User: One arginine stands out on this target, the Mth938-like domain-containing protein from Hyphomicrobiales: it sits on a helix at the centre of the site, and the starting minibinder, a 94-residue helical protein, points two acidic side chains at it. I'd like to go through a series of changes to that binder and learn what each one does.
Target sequence: MSHRGSILALPSGIRAITLDNITDIDAALIDLALAEPAGLDILIIGSGAQLTPISLTHKNKLKAAGVGCETMATGAAVRTYNLLTDEGRRAGALLIAVA
Starting binder sequence: MEIFLELSRLLNEAVEKGGDRTKEFLEEVFKLLKKYGIDERAARRALREFADEKDLNKLHEKLFDFILDELKKMGVPFRSLNKKYPNYVNEDYQ

Co-folded model of the target and the binder:
């Protein structure tokens, strides 16, 4: 079994988070992403094994800050995030681990 | 890389509208594939093959694989390992 946990990957660094379910995202986690010193162009959300939309509140908060948001299952999210960072985009990823 | 973001947006729109939107989603995906110059014969074959997939996440992964494979055939270079979890990003895998 993999020991990969859920993570928040940001241009400033990658950090472990304790969330196992996308529905447990709170405002503080979104605020942390929005606090990026050099800014953030897009936050990729990996919602786990299945695509599960994030709350409209979180979506609106990201939009109000000018940060793009794309949600997908974590497998696709990892792939998308890696491609965006290779392009030099200021991308972040909030990835819920898949067991 | 916009193609993968556009694909994600199409999928999210289908999920948000509810019901079985697979046919409408795949019609929009076909337009997207044409926009990026992906071979139409390959696209039609792939989308016909994928049309019976009821799990939208599996459908998304199949479309991701198809697009990546077609872009590689067209000479688009990719440096990252496509599935590597970000915990340790190492560009020396090339």
């Amino acid at each position: 079994m993999s020991h990969r946990g859920s993570i928040l990957a940001l241009p400033s660094g990658i950090r472990a988070i304790t969330l196992d379910n996308i529905t447990d995202i709170d405002a503080a986690l979104i605020d942390l992403a929005l606090a990026e010193p050099a800014g953030l162009d897009i936050l990729i959300i990996g919602s786990g094994a299945q695509l599960t939309p994030i709350s409209l509140t979180h979506k609106n908060k990201l939009k109000a800050a000018g940060v793009g948001c794309e949600t997908m299952a974590t497998g696709a999210a990892v792939r998308t995030y890696n491609l965006l960072t290779d392009e030099g985009r200021r991308a972040g990823a909030l990835l819920i681990a898949v067991a | 890389m916009e193609i993968f973001l556009e694909l994600s947006r199409l999928l999210n729109e289908a999920v948000e509208k509810g019901g079985d939107r697979t046919k409408e989603f795949l019609e929009e995906v076909f337009k997207l594939l044409k926009k990026y110059g992906i071979d139409e014969r390959a696209a039609r074959r792939a989308l016909r093959e994928f049309a019976d997939e009821k799990d939208l996440n599996k459908l998304h992964e199949k479309l991701f694989d198809f697009i990546l494979d077609e872009l590689k055939k067209m000479g688009v270079p990719f440096r990252s390992l496509n599935k590597k979890y970000p915990n340790y990003v190492n560009e020396d895998y090339q």
Which residues are those, and what kind of evidence do we have?

Model: The arginine is target Arg79, and binder Glu61 and Asp65, both on helix 4, form salt bridges with it. Binder helix 1 lies alongside, and the binder's C-terminal loop covers another part of the site. The structures are modelled, and every rise, fall or tie in binding is likewise a computed estimate, not a measurement. Whether any of these designs really binds is unknown.

User: Start with p.His60Arg/p.Phe78His. In the starting design, His60 on helix 4 rests against target Met72, and Phe78 in the loop covers target Leu83. What happens?

Model: Computed binding goes down by a large margin, so the starting design remains the incumbent. Arg60 still reaches Met72, but His78 has no lasting contact with the target, and the binder settles in a shifted pose. Glu61 also loses its hydrogen bond to the backbone of target Ala76. One possible reason is that a charged arginine suits greasy Met72 less well than histidine does, though the two changes can't be separated.

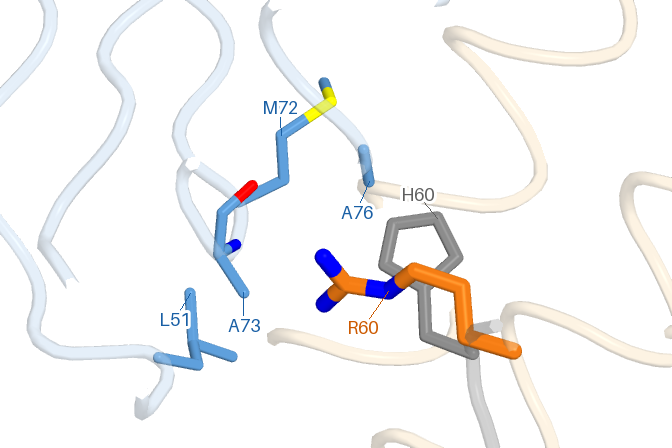
Close-up of p.His60Arg, with the old side chain in gray, the new one in orange and target Leu51, Met72, Ala73 and Ala76 in blue. These views use one predicted model apiece and draw its polar contacts as dashes; a bond that most other predictions lack is treated as absent in the text.

User: Next is p.Leu11Trp/p.Glu61Lys. What were those two residues doing?

Model: Leu11, on helix 1, lies against target Leu51. Glu61 has the salt bridge with target Arg79, plus packing and a hydrogen bond at target Ala76. The variant is inferior by the score, and the incumbent stays. Trp11 now meets target Ala73 instead of Leu51, while Lys61 lies along Arg79 with no salt bridge. The pose shifts too. Two positive charges facing each other probably contribute, but Trp11 may share the blame.

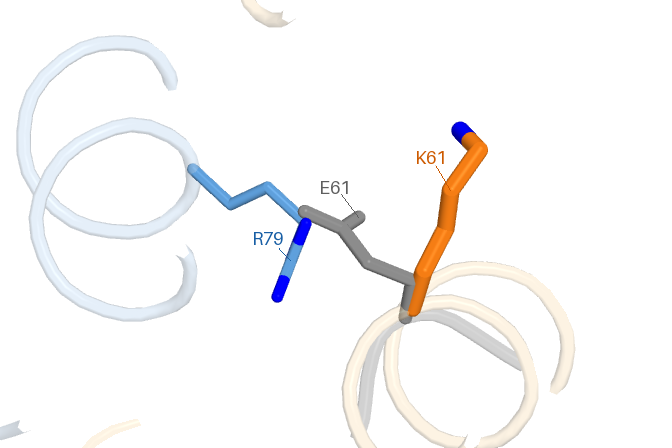
Close-up of p.Glu61Lys beside target Arg79, with the old binder laid onto the new pose.

User: What about p.Asn12Leu/p.Glu61Asp? Asn12 touches target Leu51 and its side chain hydrogen-bonds to the backbone of target Thr71. Glu61 is as you described.

Model: By the score this one is level with the incumbent, which is kept. Leu12 covers target Leu51 and Pro53 but gives up the hydrogen bond to Thr71. Asp61 keeps the salt bridge with Arg79 and loses its contacts with Ala76. Greasy packing at position 12 may offset the lost hydrogen bond, leaving little net effect.

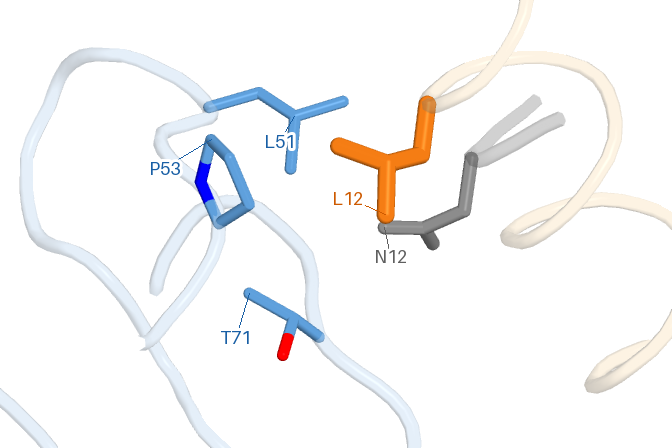
Close-up of p.Asn12Leu, with target Leu51, Pro53 and Thr71 drawn.

User: Now p.Ser8Ala/p.Tyr88Met. What is at stake there?

Model: The side chain of Ser8, on helix 1, hydrogen-bonds to the backbone of target Thr71. Tyr88, in the C-terminal loop, has no lasting contact. This variant is superior by the score and becomes the incumbent, so both changes are carried forward. Ala8 now rests on target Met72 and Met88 on target Asn82. In the shifted pose, the side chain of binder Asn87 also hydrogen-bonds to the backbone of target Leu10 and Pro11. A likely reason is the added nonpolar contact, though neither change is tested alone.

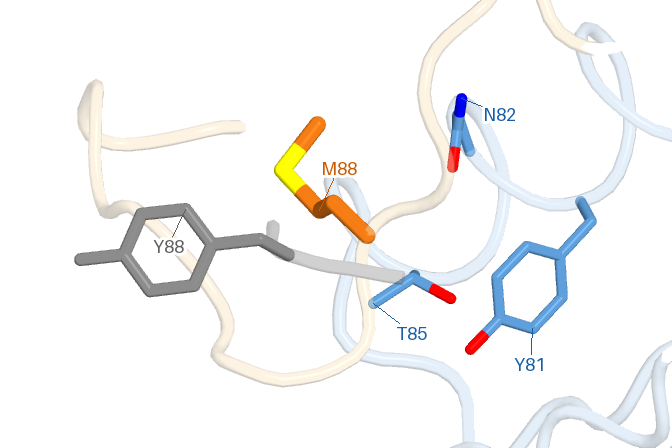
Close-up of p.Tyr88Met near target Tyr81, Asn82 and Thr85, with the old binder laid onto the new pose.

User: On that new background, try p.Phe64Leu/p.Gln94Met. Phe64 on helix 4 lies against target Arg79 and Leu83, and Gln94, at the C-terminus, pairs backbone to backbone with target Val98.

Model: Computed binding goes up again, and the variant replaces the incumbent with both changes kept. Met94 keeps the backbone pairing and adds side-chain contact with target Ile7, Thr74, Val78, Leu95 and Ala97. Leu64 touches Arg79 and Ala76 rather than Leu83. The simplest inference is that a long, greasy side chain suits the mostly nonpolar surface around position 94, but Leu64 could also be helping.

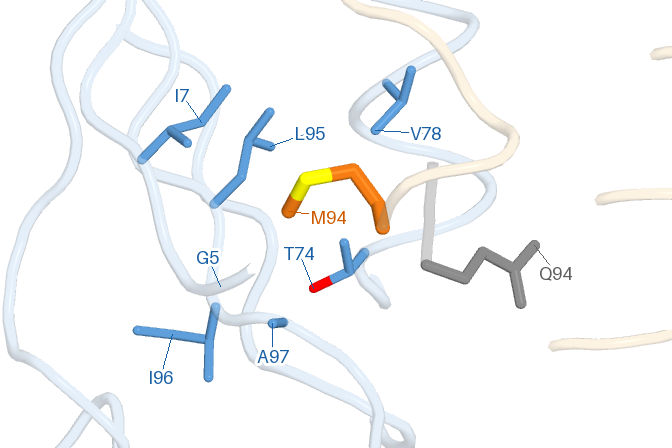
Close-up of p.Gln94Met, with target Gly5, Ile7, Thr74, Val78, Leu95, Ile96 and Ala97 drawn.

User: Then p.Glu16Phe/p.Glu61Lys. Glu16 only brushes target Lys59, while Glu61 now sits on target Gly75 and still holds Arg79.

Model: The drop in computed binding is large, and the incumbent is unchanged. Phe16 finds target Pro53, and Lys61 rests on Gly75 and Ala76, but the salt bridge from position 61 to Arg79 is gone. Binder Glu91 picks up a salt bridge with Arg79, evidently without making up the difference. Placing a positive charge near Arg79 is again a plausible cause, with Phe16 as a second suspect.

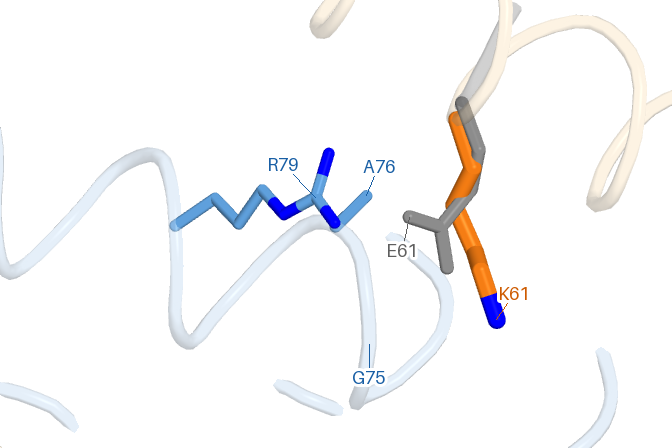
Close-up of p.Glu61Lys, with target Gly75, Ala76 and Arg79 drawn.

User: How about p.Glu2Lys/p.Leu5Pro, near the start of helix 1?

Model: Glu2 has a salt bridge with target Arg89, and Leu5 fills in against target Ile42 and Leu84. Together the changes make the variant inferior by the score, so it is set aside. Lys2 merely grazes Arg89, whereas Pro5 touches the same two residues as before. Swapping an attractive charge pair for a repulsive one probably hurts. The contacts can't show how much the proline adds.

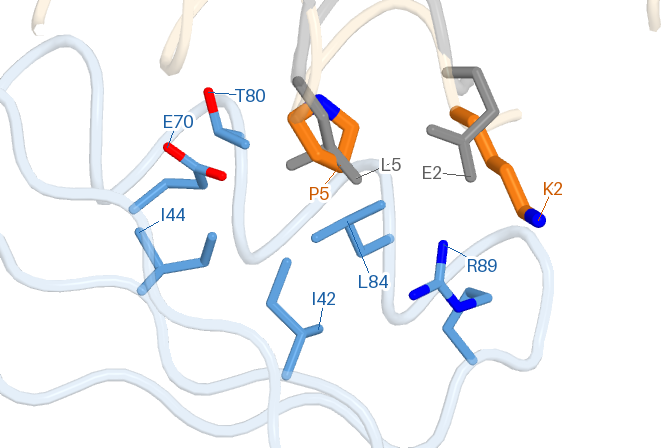
Close-up of p.Glu2Lys and p.Leu5Pro, with target Ile42, Ile44, Glu70, Thr80, Leu84 and Arg89 drawn.

User: Consider p.Met1Thr/p.Arg9Lys. Binder Met1 lies against target Glu87, and Arg9 has both packing and a salt bridge with target Glu70.

Model: Computed binding goes down, and the incumbent holds. Lys9 preserves the packing and the salt bridge, as a like-charged replacement might. Thr1 touches target Leu84 as well as Glu87. Elsewhere, Met94 loses target Ile7 and Glu61 loses Gly75. These contacts don't clearly explain the fall.

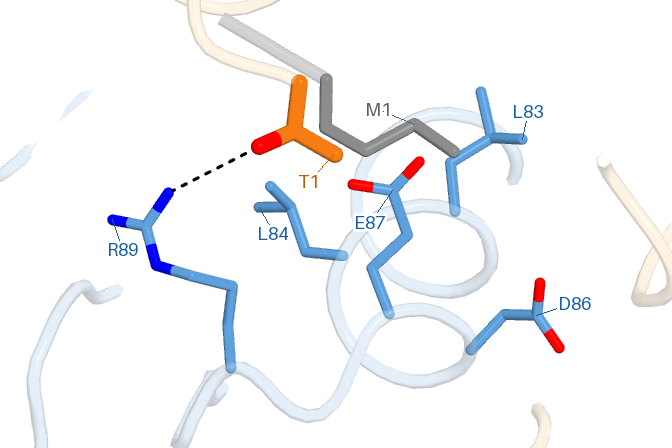
Close-up of p.Met1Thr, with target Leu83, Leu84, Asp86, Glu87 and Arg89 drawn.

User: Next, p.Phe78Lys/p.Tyr93Ser. Does either aromatic matter here?

Model: In the incumbent, Phe78 just skims target Asp86, while Tyr93 rests on target Ser2 and Arg4. The score barely distinguishes this variant from the incumbent, which stays. Lys78 makes no lasting contact, and Ser93 only grazes target His3 and Arg4. Since Phe78 was contributing little contact, its loss may cost little.

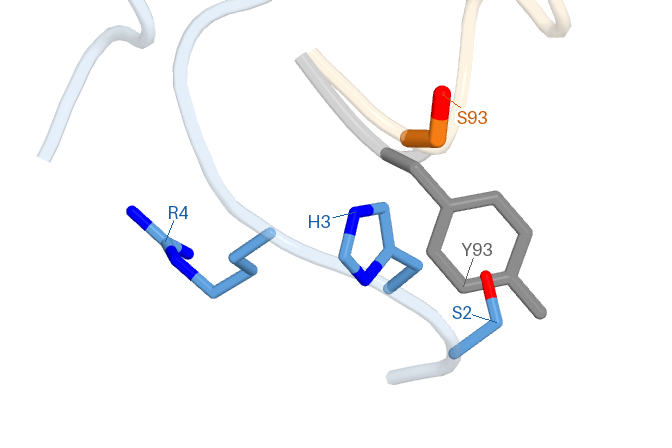
Close-up of p.Tyr93Ser, with target Ser2, His3 and Arg4 drawn.

User: And p.Asn12Trp/p.Phe78Ile? Asn12 still has its side-chain hydrogen bond to the backbone of target Thr71, and Phe78 still skims Asp86.

Model: No real difference by the score, so neither change is adopted. Trp12 keeps the hydrogen bond and spreads over target Leu51, Thr52, Pro53 and Thr71. Ile78 lightly touches Leu83 and Asp86. The extra contact around Trp12 looks appealing, yet it brings no computed gain, and the contacts don't say why.

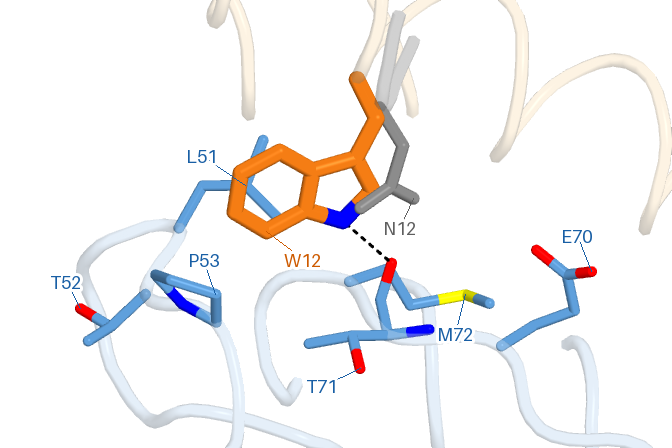
Close-up of p.Asn12Trp, with target Leu51, Thr52, Pro53, Glu70, Thr71 and Met72 drawn.

User: Try p.Leu5Phe/p.Leu68Val. Leu5 sits against target Ile42 and Leu84, and Leu68 on helix 4 against target Leu83.

Model: This variant is inferior by the score, and the incumbent remains. Phe5 reaches target Ile42, Ile44, Gly68, Cys69 and Glu70 but leaves Leu84. Val68 still meets Leu83. The bulkier ring may fit less well than leucine, even with more neighbours, though the smaller Val68 could also matter.

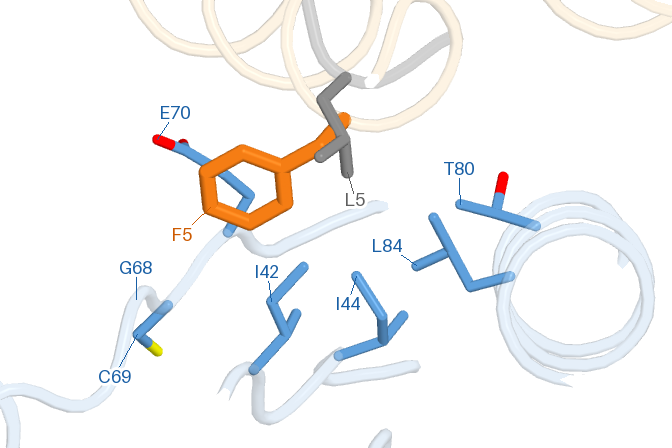
Close-up of p.Leu5Phe, with target Ile42, Ile44, Gly68, Cys69, Glu70, Thr80 and Leu84 drawn.

User: Now p.Arg9Glu/p.Arg79Val, both in the binder. Arg9 pairs with target Glu70, and binder Arg79 hydrogen-bonds with target Asp86 through both backbone and side chain.

Model: Computed binding holds steady, and the incumbent is retained. Glu9 puts a like charge near Glu70, and Val79 loses its lasting contacts. Both changes look unfavourable on paper, so the tie is a surprise that the contacts don't explain.

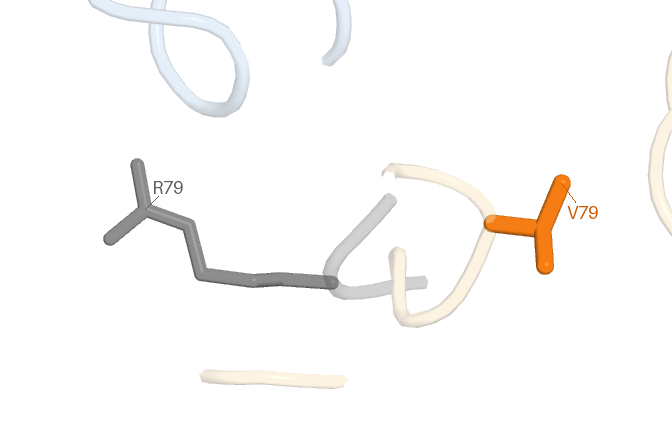
Close-up of p.Arg79Val in the binder, with the old binder laid onto the new pose and no target residue close enough to draw.

User: What of p.Met1Ala/p.Leu81Ile? Met1 rests on target Glu87, and Leu81 on target Leu83.

Model: Down goes computed binding, and the incumbent stands. Ala1 still touches Glu87 and gains a backbone hydrogen bond to it. Ile81 moves to target Asn82, and binder Tyr85 loses target Thr85 and Asp86. Alanine's smaller nonpolar surface may be part of the reason, but Ile81 changes at the same time.

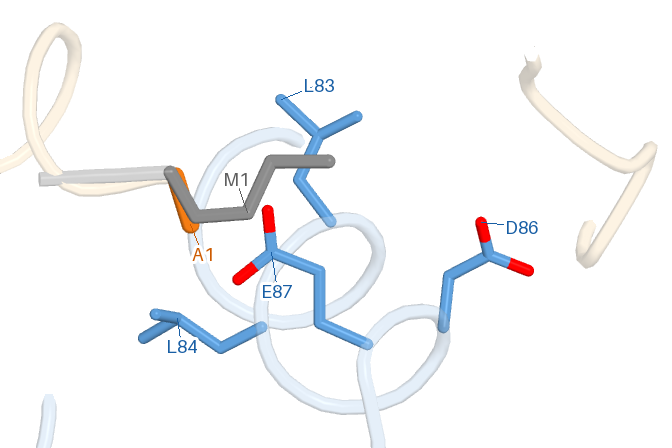
Close-up of p.Met1Ala, with target Leu83, Leu84, Asp86 and Glu87 drawn.

User: Then p.Val15Leu/p.Asn87Met. What does Asn87 do?

Model: Its side chain hydrogen-bonds to the backbone of target Leu10 and Pro11, and its own backbone bonds to target Tyr81. Val15 lies against target Leu51. The variant is inferior by the score and is not kept. Leu15 still covers Leu51, but Met87 loses all those hydrogen bonds and only brushes target Ile14. Methionine's nonpolar side chain can't replace the amide's hydrogen bonds, which is the likelier cause.

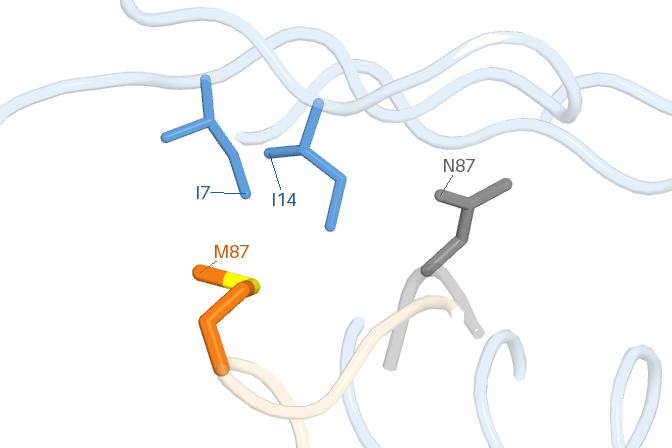
Close-up of p.Asn87Met near target Ile7 and Ile14, with the old binder laid onto the new pose.

User: Next, p.Met1Gln/p.Val89Ile. Met1 is still on Glu87, and Val89 nestles among target Ile7, Val78, Tyr81 and Leu95.

Model: Again computed binding goes down, with no change of incumbent. Gln1 keeps Glu87 and adds a backbone hydrogen bond. Ile89 keeps its backbone bond to target Asn82 but loses Leu95. The larger side chain may fit less neatly there, although polar Gln1 could equally be responsible.

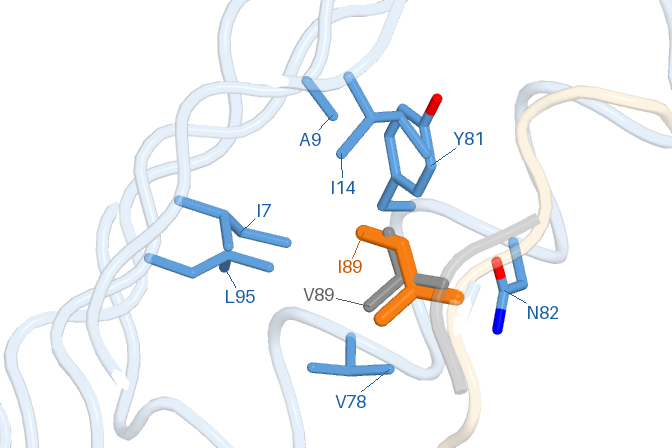
Close-up of p.Val89Ile, with target Ile7, Ala9, Ile14, Val78, Tyr81, Asn82 and Leu95 drawn.

User: And p.Asn12Ala/p.Asn57Asp? Asn12 bonds to the backbone of Thr71. Asn57, on helix 4, hydrogen-bonds to the backbone of target Ala49 and to target Gln50, and touches Ala73.

Model: This variant is superior by the score and takes over as the incumbent, with both changes carried forward. Asp57 hydrogen-bonds to the backbone of target Leu51 and rests on Gln50 and Ala73. Ala12 barely meets the target, while Ala8 regains Met72. The new polar contact from Asp57 may help, but the pair can't be untangled.

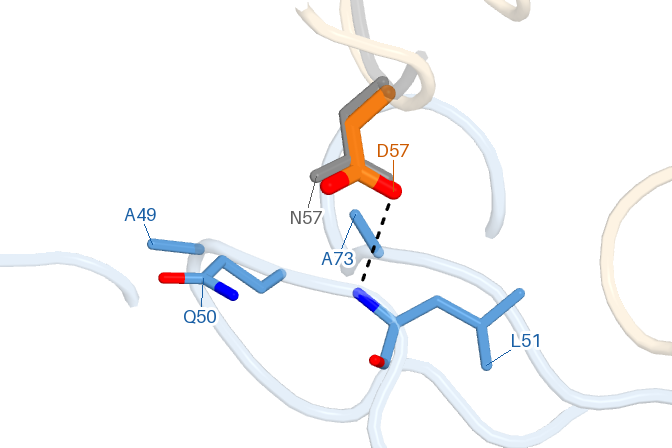
Close-up of p.Asn57Asp, with target Ala49, Gln50, Leu51 and Ala73 drawn.

User: Which design comes out on top overall, and how does it compare with the start?

Model: It is this incumbent, carrying p.Ser8Ala/p.Asn12Ala/p.Asn57Asp/p.Phe64Leu/p.Tyr88Met/p.Gln94Met. Its computed binding is far above that of the starting design, and its modelled interface is a confident one.
Final binder sequence: MEIFLELARLLAEAVEKGGDRTKEFLEEVFKLLKKYGIDERAARRALREFADEKDLDKLHEKLLDFILDELKKMGVPFRSLNKKYPNMVNEDYM

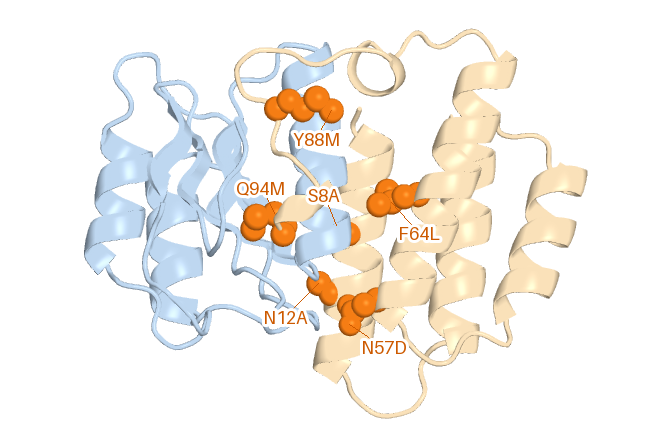
The whole final complex, with the target in pale blue, the binder in pale orange and the side chains that differ from the start as orange spheres.

User: What, then, does this target want from a binder?

Model: The predictions favor an acidic side chain at position 61, facing target Arg79. Aspartate is tolerated there, while both variants with lysine fall, each alongside another change. Glu2 opposite target Arg89 follows the same charge logic, on thinner evidence.

Nonpolar side chains suit the surface around target Ile7, Val78 and Leu95, where Met94 and Val89 sit. Small Ala8 suits Met72, and Leu5 looks better than phenylalanine or proline against Ile42. Keep Met1 too: threonine, alanine and glutamine all appear in weaker variants, though never alone.

Polar groups belong where they meet the target's backbone: Asn87 near Pro11 and Asp57 near Leu51. Position 12 is forgiving, since leucine and tryptophan leave the score level and alanine appears in a gain. Position 78 tolerates lysine or isoleucine in the later background, though histidine appears in an early, large loss.

What to avoid is positive charge facing Arg79 or Arg89, a greasy replacement for Asn87, and the assumption that more contact means better binding. Because changes came in pairs, these remain predicted preferences, not proven rules.